# Shaping a minibinder for the loops of 5-formyltetrahydrofolate cyclo-ligase

Loops pose an awkward chemical problem for a binder. Their nonpolar side chains lie among charges and exposed backbone groups, so a partner must cover the greasy parts without stranding polar atoms away from water. Our site on 5-formyltetrahydrofolate cyclo-ligase from Hyphomicrobiales is such a surface, mostly loop and short strand, with leucines, prolines and methionines among aspartates and an arginine. All structures and outcomes here come from computational prediction, and none has been tested experimentally.

Target sequence: MDDKDQMRRALAAQRSAHHKAHGEAEAQALAEFVSPNADKQLGAISDNIIAAYLPMGGELDPRPLMQALRKNGNSICLPVCINEDAPLVFRRYRQNDALLPDDMGIAAPRATAQQVTPDIVLLPLLAFDGQGHRLGRGGGFYDRTLAELKKRGDCRFVGLAFDMQMVDKCPIAPHDEALHAVLTPSKRHDFNRD

Starting minibinder, 87 residues: MLEFILTSNGKELTVTVELTDDHLDIYGPYEGKELDVNVPFPNNKDIMSKEEIIEAIAEFVKVSVKRTLGFGVDSDEDIEVIFKKVE

Predicted structure:
Amino acid sequence: MDDKDQMRRALAAQRSAHHKAHGEAEAQALAEFVSPNADKQLGAISDNIIAAYLPMGGELDPRPLMQALRKNGNSICLPVCINEDAPLVFRRYRQNDALLPDDMGIAAPRATAQQVTPDIVLLPLLAFDGQGHRLGRGGGFYDRTLAELKKRGDCRFVGLAFDMQMVDKCPIAPHDEALHAVLTPSKRHDFNRD
Amino acid sequence: MLEFILTSNGKELTVTVELTDDHLDIYGPYEGKELDVNVPFPNNKDIMSKEEIIEAIAEFVKVSVKRTLGFGVDSDEDIEVIFKKVE
């Protein structure tokens, strides 16, 4: 087990304990922190396409925030795994849409749902640092996806995390894409990207 | 408790599913292996018909048996799934 995997395991355990104790309340707090000032916090008031995620494990649950963003007039999309090596694609997810498994068994919009390109990507992480680097679960899906979206331009990458997930320094791989911001239930971390 | 019968390439597998608030517990033995998984099922049961819920569960069952047991992976045909009502 290399140092990154040991770090992932330790951070996942810490996040899981925090989520068990505080996860539901802090998911609601995130929505209450962000939604009244979505212009300031996300750069989104209305008519944006915002990619979110369905939480797995101890990830901060964005669903209260998703509901609030829809009420502001934004569209939500969800990531879909096409195969193990491809970037994620995004499908429109309306309030009443059924969720079916993608090829990796993760709940996703139906294959017939409109594929879209997001303006803003909300993504989970195990840790982030003051430079906007993040440590993910290790599958590489978001790294490949953010790289592809960056080539298209104009997409903002925003991590969602509990406050305790901030670390002094994340390990950096050559192809990791940094975040524009991280939102926690209590504050916004801005990393001064264009 | 729900029961599904899956067939592929002349082979048959019976799977039991329990739907909790937002998860599926999926289990069933097959050829010396055992499926025993808990997967998120974040569908809104208040707005989906019973038929839609059962169809969605069947899709999760199909993926689970393929990924965990290898059921149906050596066939060109899709897995056939029959929902067997239990009670």

Initially, binder Pro42, Asn43 and Ile47 present a loop to the target, while Glu59, Phe60, Val63 and Arg67 reach it from the first helix. Each trial makes replacements in the binder and is compared with the baseline, the best design up to that point.

## Trial 1

Met48Val, Phe60Val and Arg67Ser shorten three side chains. Met48 grazes target Ala98, Phe60 rests against target Leu100, Pro101 and Ala107, and Arg67 lies on target Met104. Predicted affinity is far lower, and no reliable binding arrangement emerges. Removing this much packing surface may leave the helix too little to grip with.

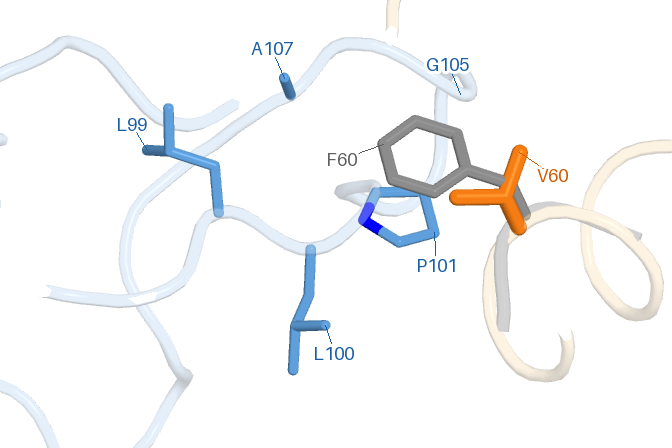
Phe60Val, overlaid on the baseline pose near target Leu100, Pro101 and Ala107, with the old side chain gray, the new one orange and target residues blue. Here and below, any dashes link polar atoms that lie close in one sampled model; a bond that most other predictions lack is treated as absent in the text.

## Trial 2

Ile47Leu, Met48Leu and Ala56Met are all nonpolar exchanges. Ile47 touches target Asn96, Met48 skims target Ala98, and Ala56 only just reaches target Leu99 and Leu100. The set is expected to hurt.

Leu47 still meets Asn96, Leu48 makes no lasting contact, and Met56 packs against target Ala98 and Leu100. Binder Asp22 also gains a salt bridge to target Arg63. These contacts look mostly favorable and do not explain the loss.

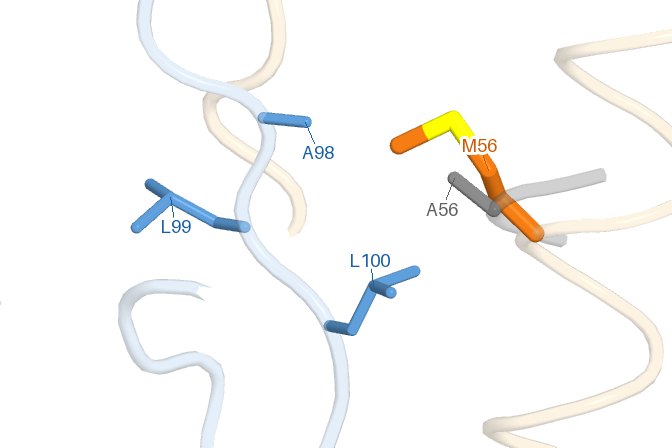
Ala56Met beside target Ala98, Leu99 and Leu100.

## Trial 3

Phe60Ile exchanges the ring covering target Leu100, Pro101 and Ala107 for a branched chain, and Arg67Met removes the charge next to target Met104. Predicted affinity falls steeply, with no dependable docking. Both newcomers are hydrophobic, which suggests that greasiness alone is insufficient at one or both positions.

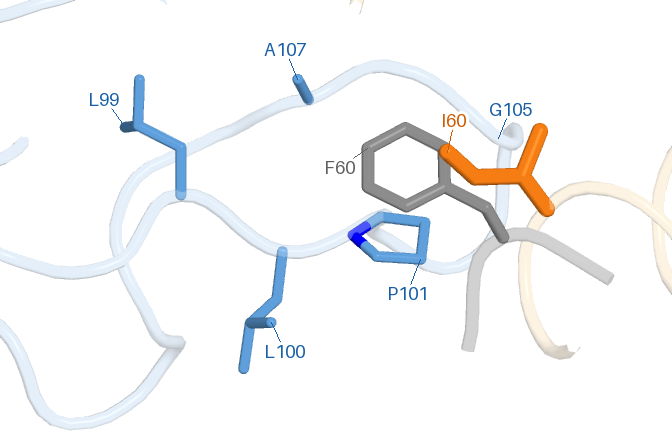
Phe60Ile near target Leu100, Pro101 and Ala107.

## Trial 4

Here Asn43Met joins Phe60Leu and Val63Leu. Asn43 packs against target Leu99 and hydrogen-bonds to its backbone, while Phe60 and Val63 share target Pro101, the ring also reaching Leu100 and Ala107. Together they are expected to hurt badly, and the binder's placement becomes uncertain. Methionine cannot reproduce the amide's hydrogen bond, and the leucines may fit the proline poorly.

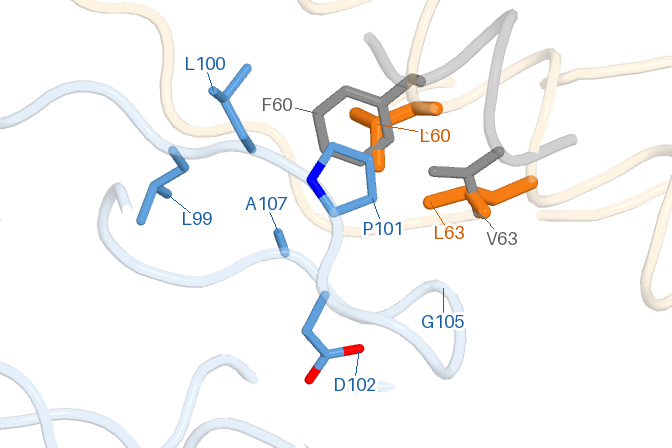
Phe60Leu and Val63Leu around target Leu100, Pro101 and Ala107.

## Trial 5

Pro42Leu is paired with Phe60Ile. The original proline contacts target Leu99 and Ala107, and the ring meets that same alanine along with Leu100 and Pro101. The result is much lower predicted affinity and no trustworthy pose. Losing proline may loosen the binder loop, though Phe60Ile, shared with trial 3, could be enough by itself.

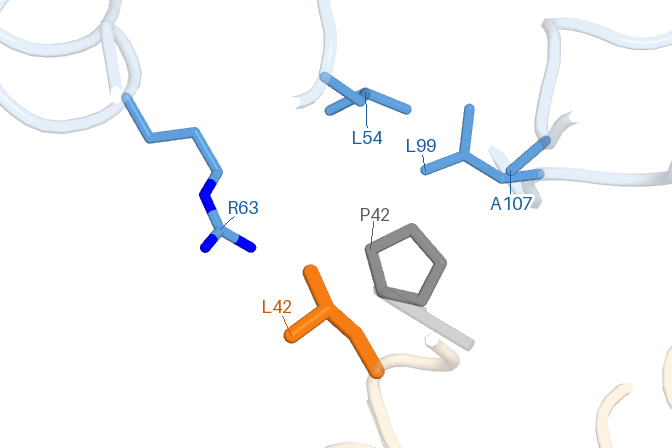
Pro42Leu, overlaid on the baseline pose near target Leu99 and Ala107.

## Trial 6

Met48Tyr puts a ring where methionine brushes target Ala98, and Val63Asn puts an amide where valine meets target Pro101. This pair is expected to hurt severely, and the complex has no well-defined arrangement. Proline offers asparagine no backbone NH to bond with, so the polar group may go unsatisfied, but the tyrosine could also contribute.

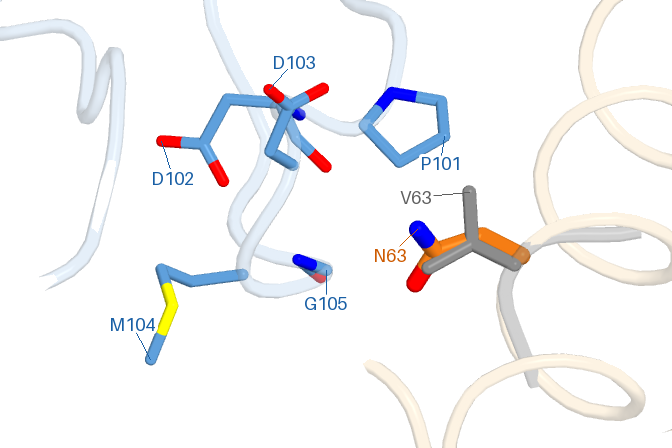
Val63Asn, overlaid on the baseline pose beside target Pro101 and the residues through Gly105.

## Trial 7

The replacements are Pro42Glu, Asn43Thr and Arg67Ile. Pro42 sits against target Leu99 and Ala107, Asn43 bonds to the Leu99 backbone, and Arg67 contacts target Met104. Predicted affinity drops sharply, leaving no credible placement. Glutamate would bring charge to a nonpolar patch, and threonine may be too short for the hydrogen bond; the part played by isoleucine is unresolved.

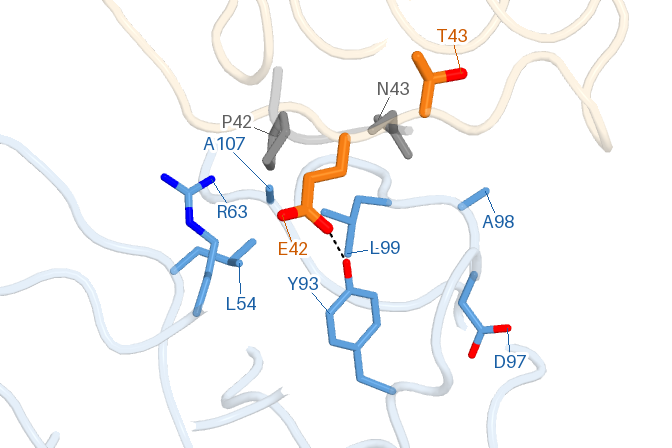
Pro42Glu and Asn43Thr near target Ala98, Leu99 and Ala107.

## Trial 8

Met48Trp and Glu59Phe add aromatic bulk. The methionine has only a glancing contact with target Ala98, and the glutamate leans on target Pro101. Predicted affinity is far lower, without a convincing pose. Rings often stack well on proline, but these positions may lack room for large, rigid groups.

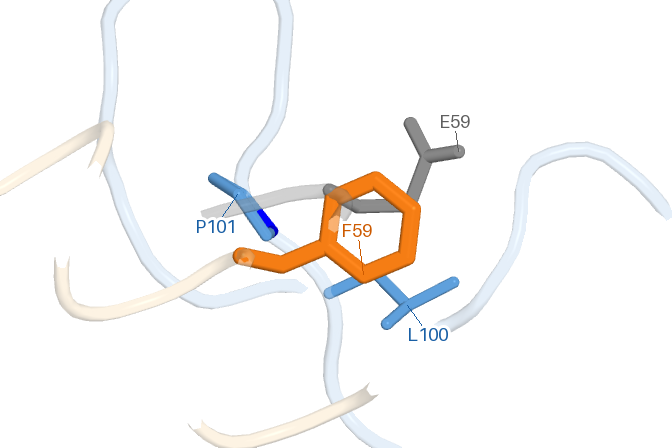
Glu59Phe next to target Leu100 and Pro101.

## Trial 9

Met48Phe, Ala56Asp and Glu59Met are tried together. Met48 lightly touches target Ala98, Ala56 lightly touches target Leu99 and Leu100, and Glu59 packs against target Pro101. The combination is expected to hurt greatly, and no settled complex results. A carboxylate facing leucines could be costly to strip of water, although the other replacements remain suspects.

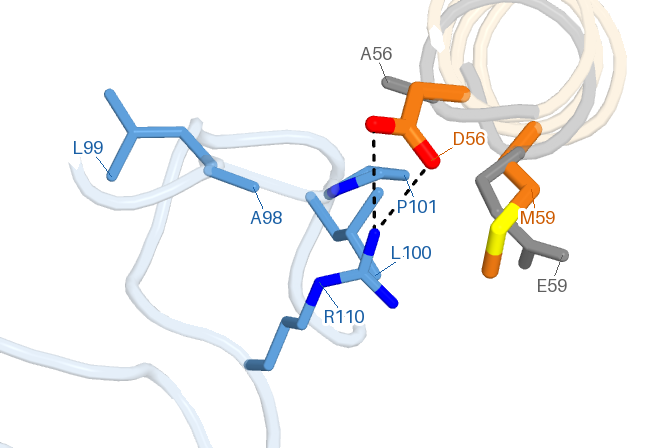
Ala56Asp and Glu59Met near target Leu99, Leu100, Pro101 and Arg110.

## Trial 10

Asn43His alters the hydrogen-bond partner of the target Leu99 backbone, and Arg67Lys keeps a positive charge beside target Met104. Predicted affinity is much lower.

Lys67 preserves the methionine contact, but His43 has no persistent hold on the target. Binder Pro42 trades target Ala107 for Leu54, binder Pro40 reaches target Met56, and binder Asp22 pairs with target Arg63. The loop seems to shift, and the new contacts probably fail to repay the lost backbone bond.

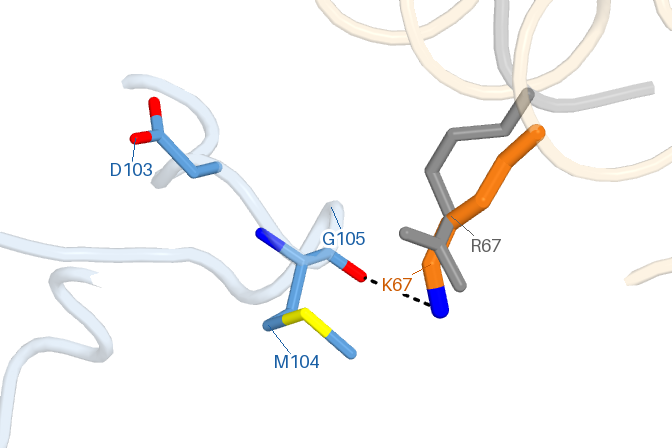
Arg67Lys beside target Asp103, Met104 and Gly105.

## Trial 11

Ile47Val trims the side chain on target Asn96, while Ala56Lys lengthens the one just reaching target Leu99 and Leu100. The pair is expected to hurt heavily, and the docking is unreliable. Methionine, aspartate and lysine at binder position 56 have all accompanied losses, consistent with a space suited to something small, though none is tested alone.

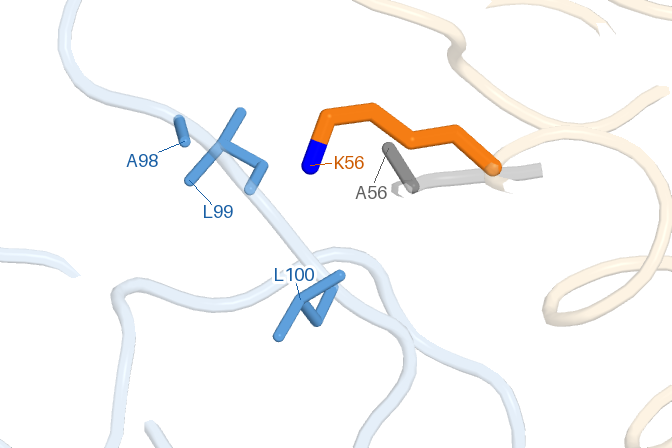
Ala56Lys facing target Ala98, Leu99 and Leu100.

## Trial 12

Pro40Phe changes a strand residue with no regular target contact, and Ile47Val again shortens the neighbor of target Asn96. Predicted affinity is higher, and this becomes the baseline with both replacements.

Phe40 spreads across target Leu54, Pro55 and Met56, while Val47 keeps its contact with Asn96. Covering this nonpolar patch with a broad ring is the likeliest source of the gain, although the replacements are not separated. Valine's acceptability here also points toward the lysine as the trouble in trial 11.

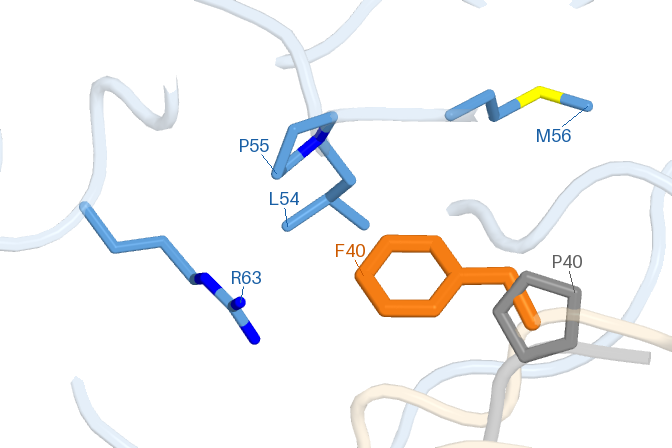
Pro40Phe against target Leu54, Pro55 and Met56.

## Trial 13

Phe40Leu, Pro42Trp and Phe60Glu come next. In the current baseline, Phe40 covers target Leu54, Pro55 and Met56; Pro42 meets target Leu54, Leu99 and Ala107; and Phe60 meets target Leu100, Pro101 and Ala107. Predicted affinity plunges, and the binder finds no secure position. Smaller coverage, possible crowding and a charge on a greasy surface could each be responsible.

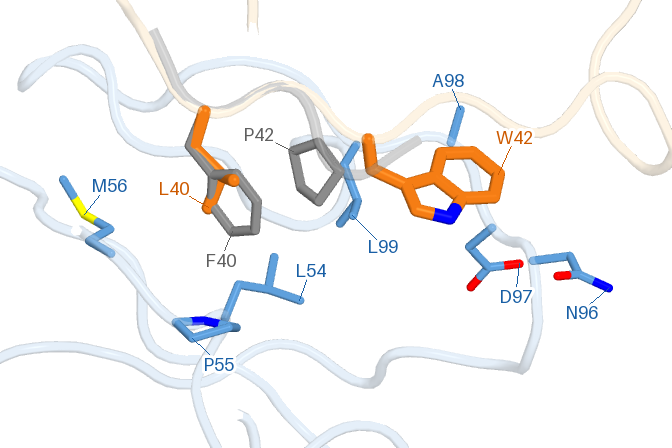
Phe40Leu and Pro42Trp, overlaid on the baseline pose near target Leu54, Pro55, Met56 and Leu99.

## Trial 14

Leu13Ala and Pro29Glu alter strand residues that do not consistently touch the target. With them, Asp22Glu extends an acid that forms a salt bridge with target Arg63 in this baseline. The set is expected to help, and all three are carried forward.

Glu22 keeps the bridge, Ala13 and Glu29 remain out of contact, and binder Arg67 loses a hydrogen bond to the target Met104 backbone. The contacts do not account for the gain. A more comfortable reach to the arginine is possible, as is an effect on the binder's own fold.

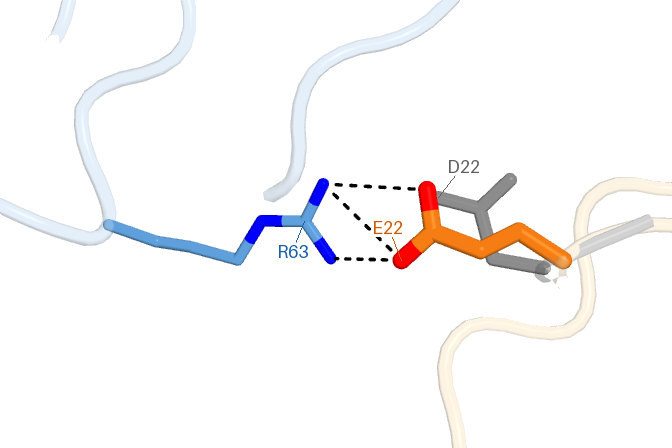
Asp22Glu with target Arg63.

## Trial 15

This trial combines Asn43Gln, Ala56Met and Val65Ala. Asn43 bonds to the backbone of target Leu99, Ala56 grazes target Leu99 and Leu100, and Val65 has no stable target contact. Predicted affinity is lower.

Gln43 retains both hydrogen bond and packing, Met56 meets target Ala98 and Leu100, and Ala65 stays clear. Binder Met48 gains target Ala98, but Phe40 loses target Met56, and Pro42 moves from target Ala107 to Leu54. The longer side chains may nudge the binder off its better seating.

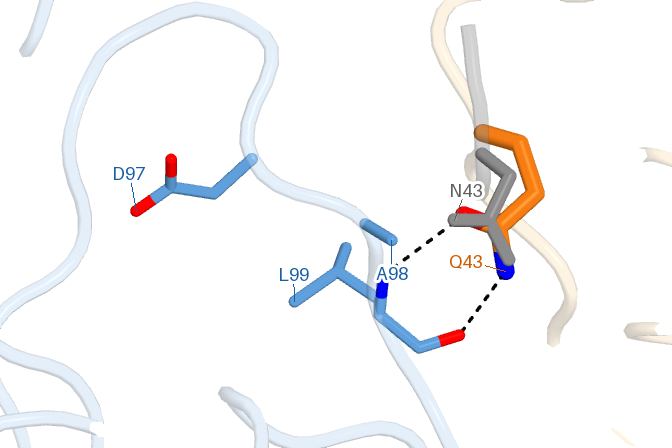
Asn43Gln near target Asp97, Ala98 and Leu99.

## Trial 16

Met48Tyr returns, now with Ser64Gln and Ile82Lys. Met48 skims target Ala98, and neither Ser64 nor Ile82 holds a target contact. The predicted affinity is far lower.

Tyr48 packs against Ala98 and hydrogen-bonds to the target Leu99 backbone, while binder Asn43 loses its own bond there. Gln64 brushes target Gly105, and Lys82 stays off the interface. Binder Val47 gains target Ala98 and Val63 gains Gly105, but Phe40 leaves target Met56 and Pro42 leaves target Ala107. Tyrosine may displace the asparagine and disturb the loop; the lysine could separately unsettle the fold.

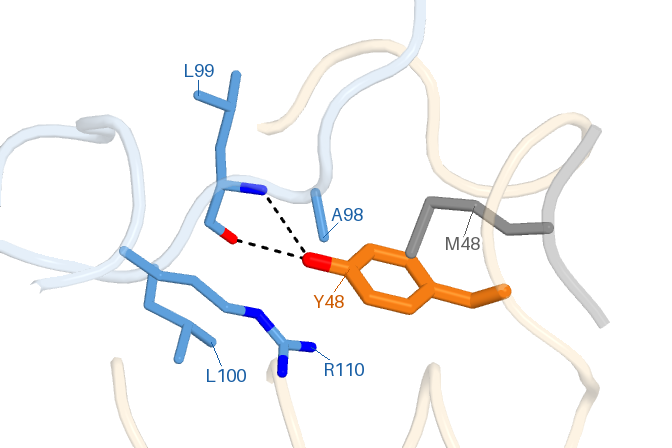
Met48Tyr near target Ala98, Leu99 and Leu100.

## Trial 17

Glu22Pro replaces the salt-bridge partner of target Arg63. Glu59Gly and Phe60Gln change neighbors of target Pro101, with Phe60 also covering Leu100 and Ala107. These are expected to hurt substantially, and no reliable pose remains. Proline cannot form the bridge, glycine tends to weaken helices, and glutamine lacks the ring's nonpolar face, so several causes are plausible.

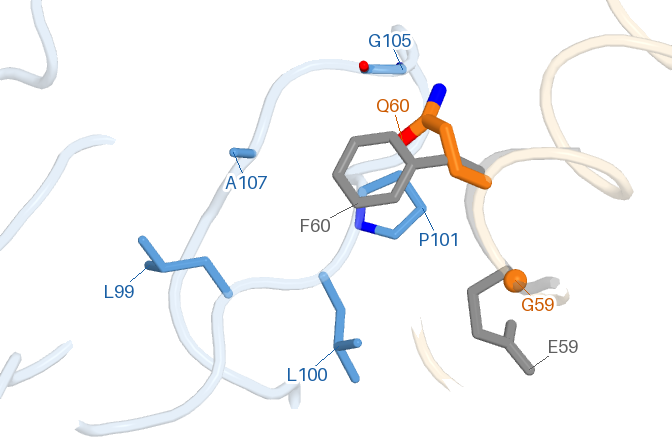
Glu59Gly and Phe60Gln, overlaid on the baseline pose near target Leu100, Pro101 and Ala107.

## What this target wants

The best design is that of trial 14, carrying Leu13Ala, Asp22Glu, Pro29Glu, Pro40Phe and Ile47Val. Its predicted affinity is higher than the starting design's, and its interface is modelled with confidence.

Final sequence: MLEFILTSNGKEATVTVELTDEHLDIYGEYEGKELDVNVFFPNNKDVMSKEEIIEAIAEFVKVSVKRTLGFGVDSDEDIEVIFKKVE

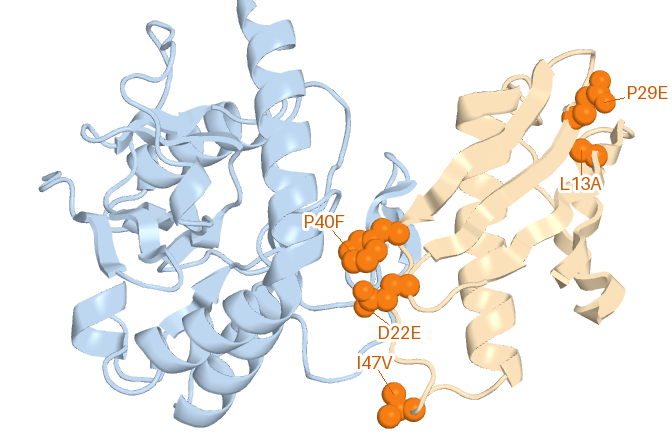
The final complex, with the target pale blue, the binder pale orange and the side chains that differ from the start as orange spheres.

The predictions favor aromatic cover for two nonpolar patches: binder Phe40 on target Leu54, Pro55 and Met56, and binder Phe60 on target Leu100, Pro101 and Ala107. Every variant lacking Phe60 fares far worse, though each carries other changes. Along the helix, they favor keeping Glu59 and compact Val63 against target Pro101, and the long Arg67 side chain against target Met104.

In the binder loop, the favored arrangement has Pro42 on target Leu99 and Ala107, the short amide of Asn43 bonded to the Leu99 backbone, and Asn44 hydrogen-bonded to target Asn96, where small, nonpolar Val47 also packs. An acid at binder position 22 complements target Arg63.

The predictions discourage rings at binder position 48, larger or charged side chains at 56, and polar substitutes at 42, 60 and 63, with the caution that all were tried in combination. Extra contacts appear to be worth having only when Phe40, Pro42, Asn43 and Phe60 stay seated.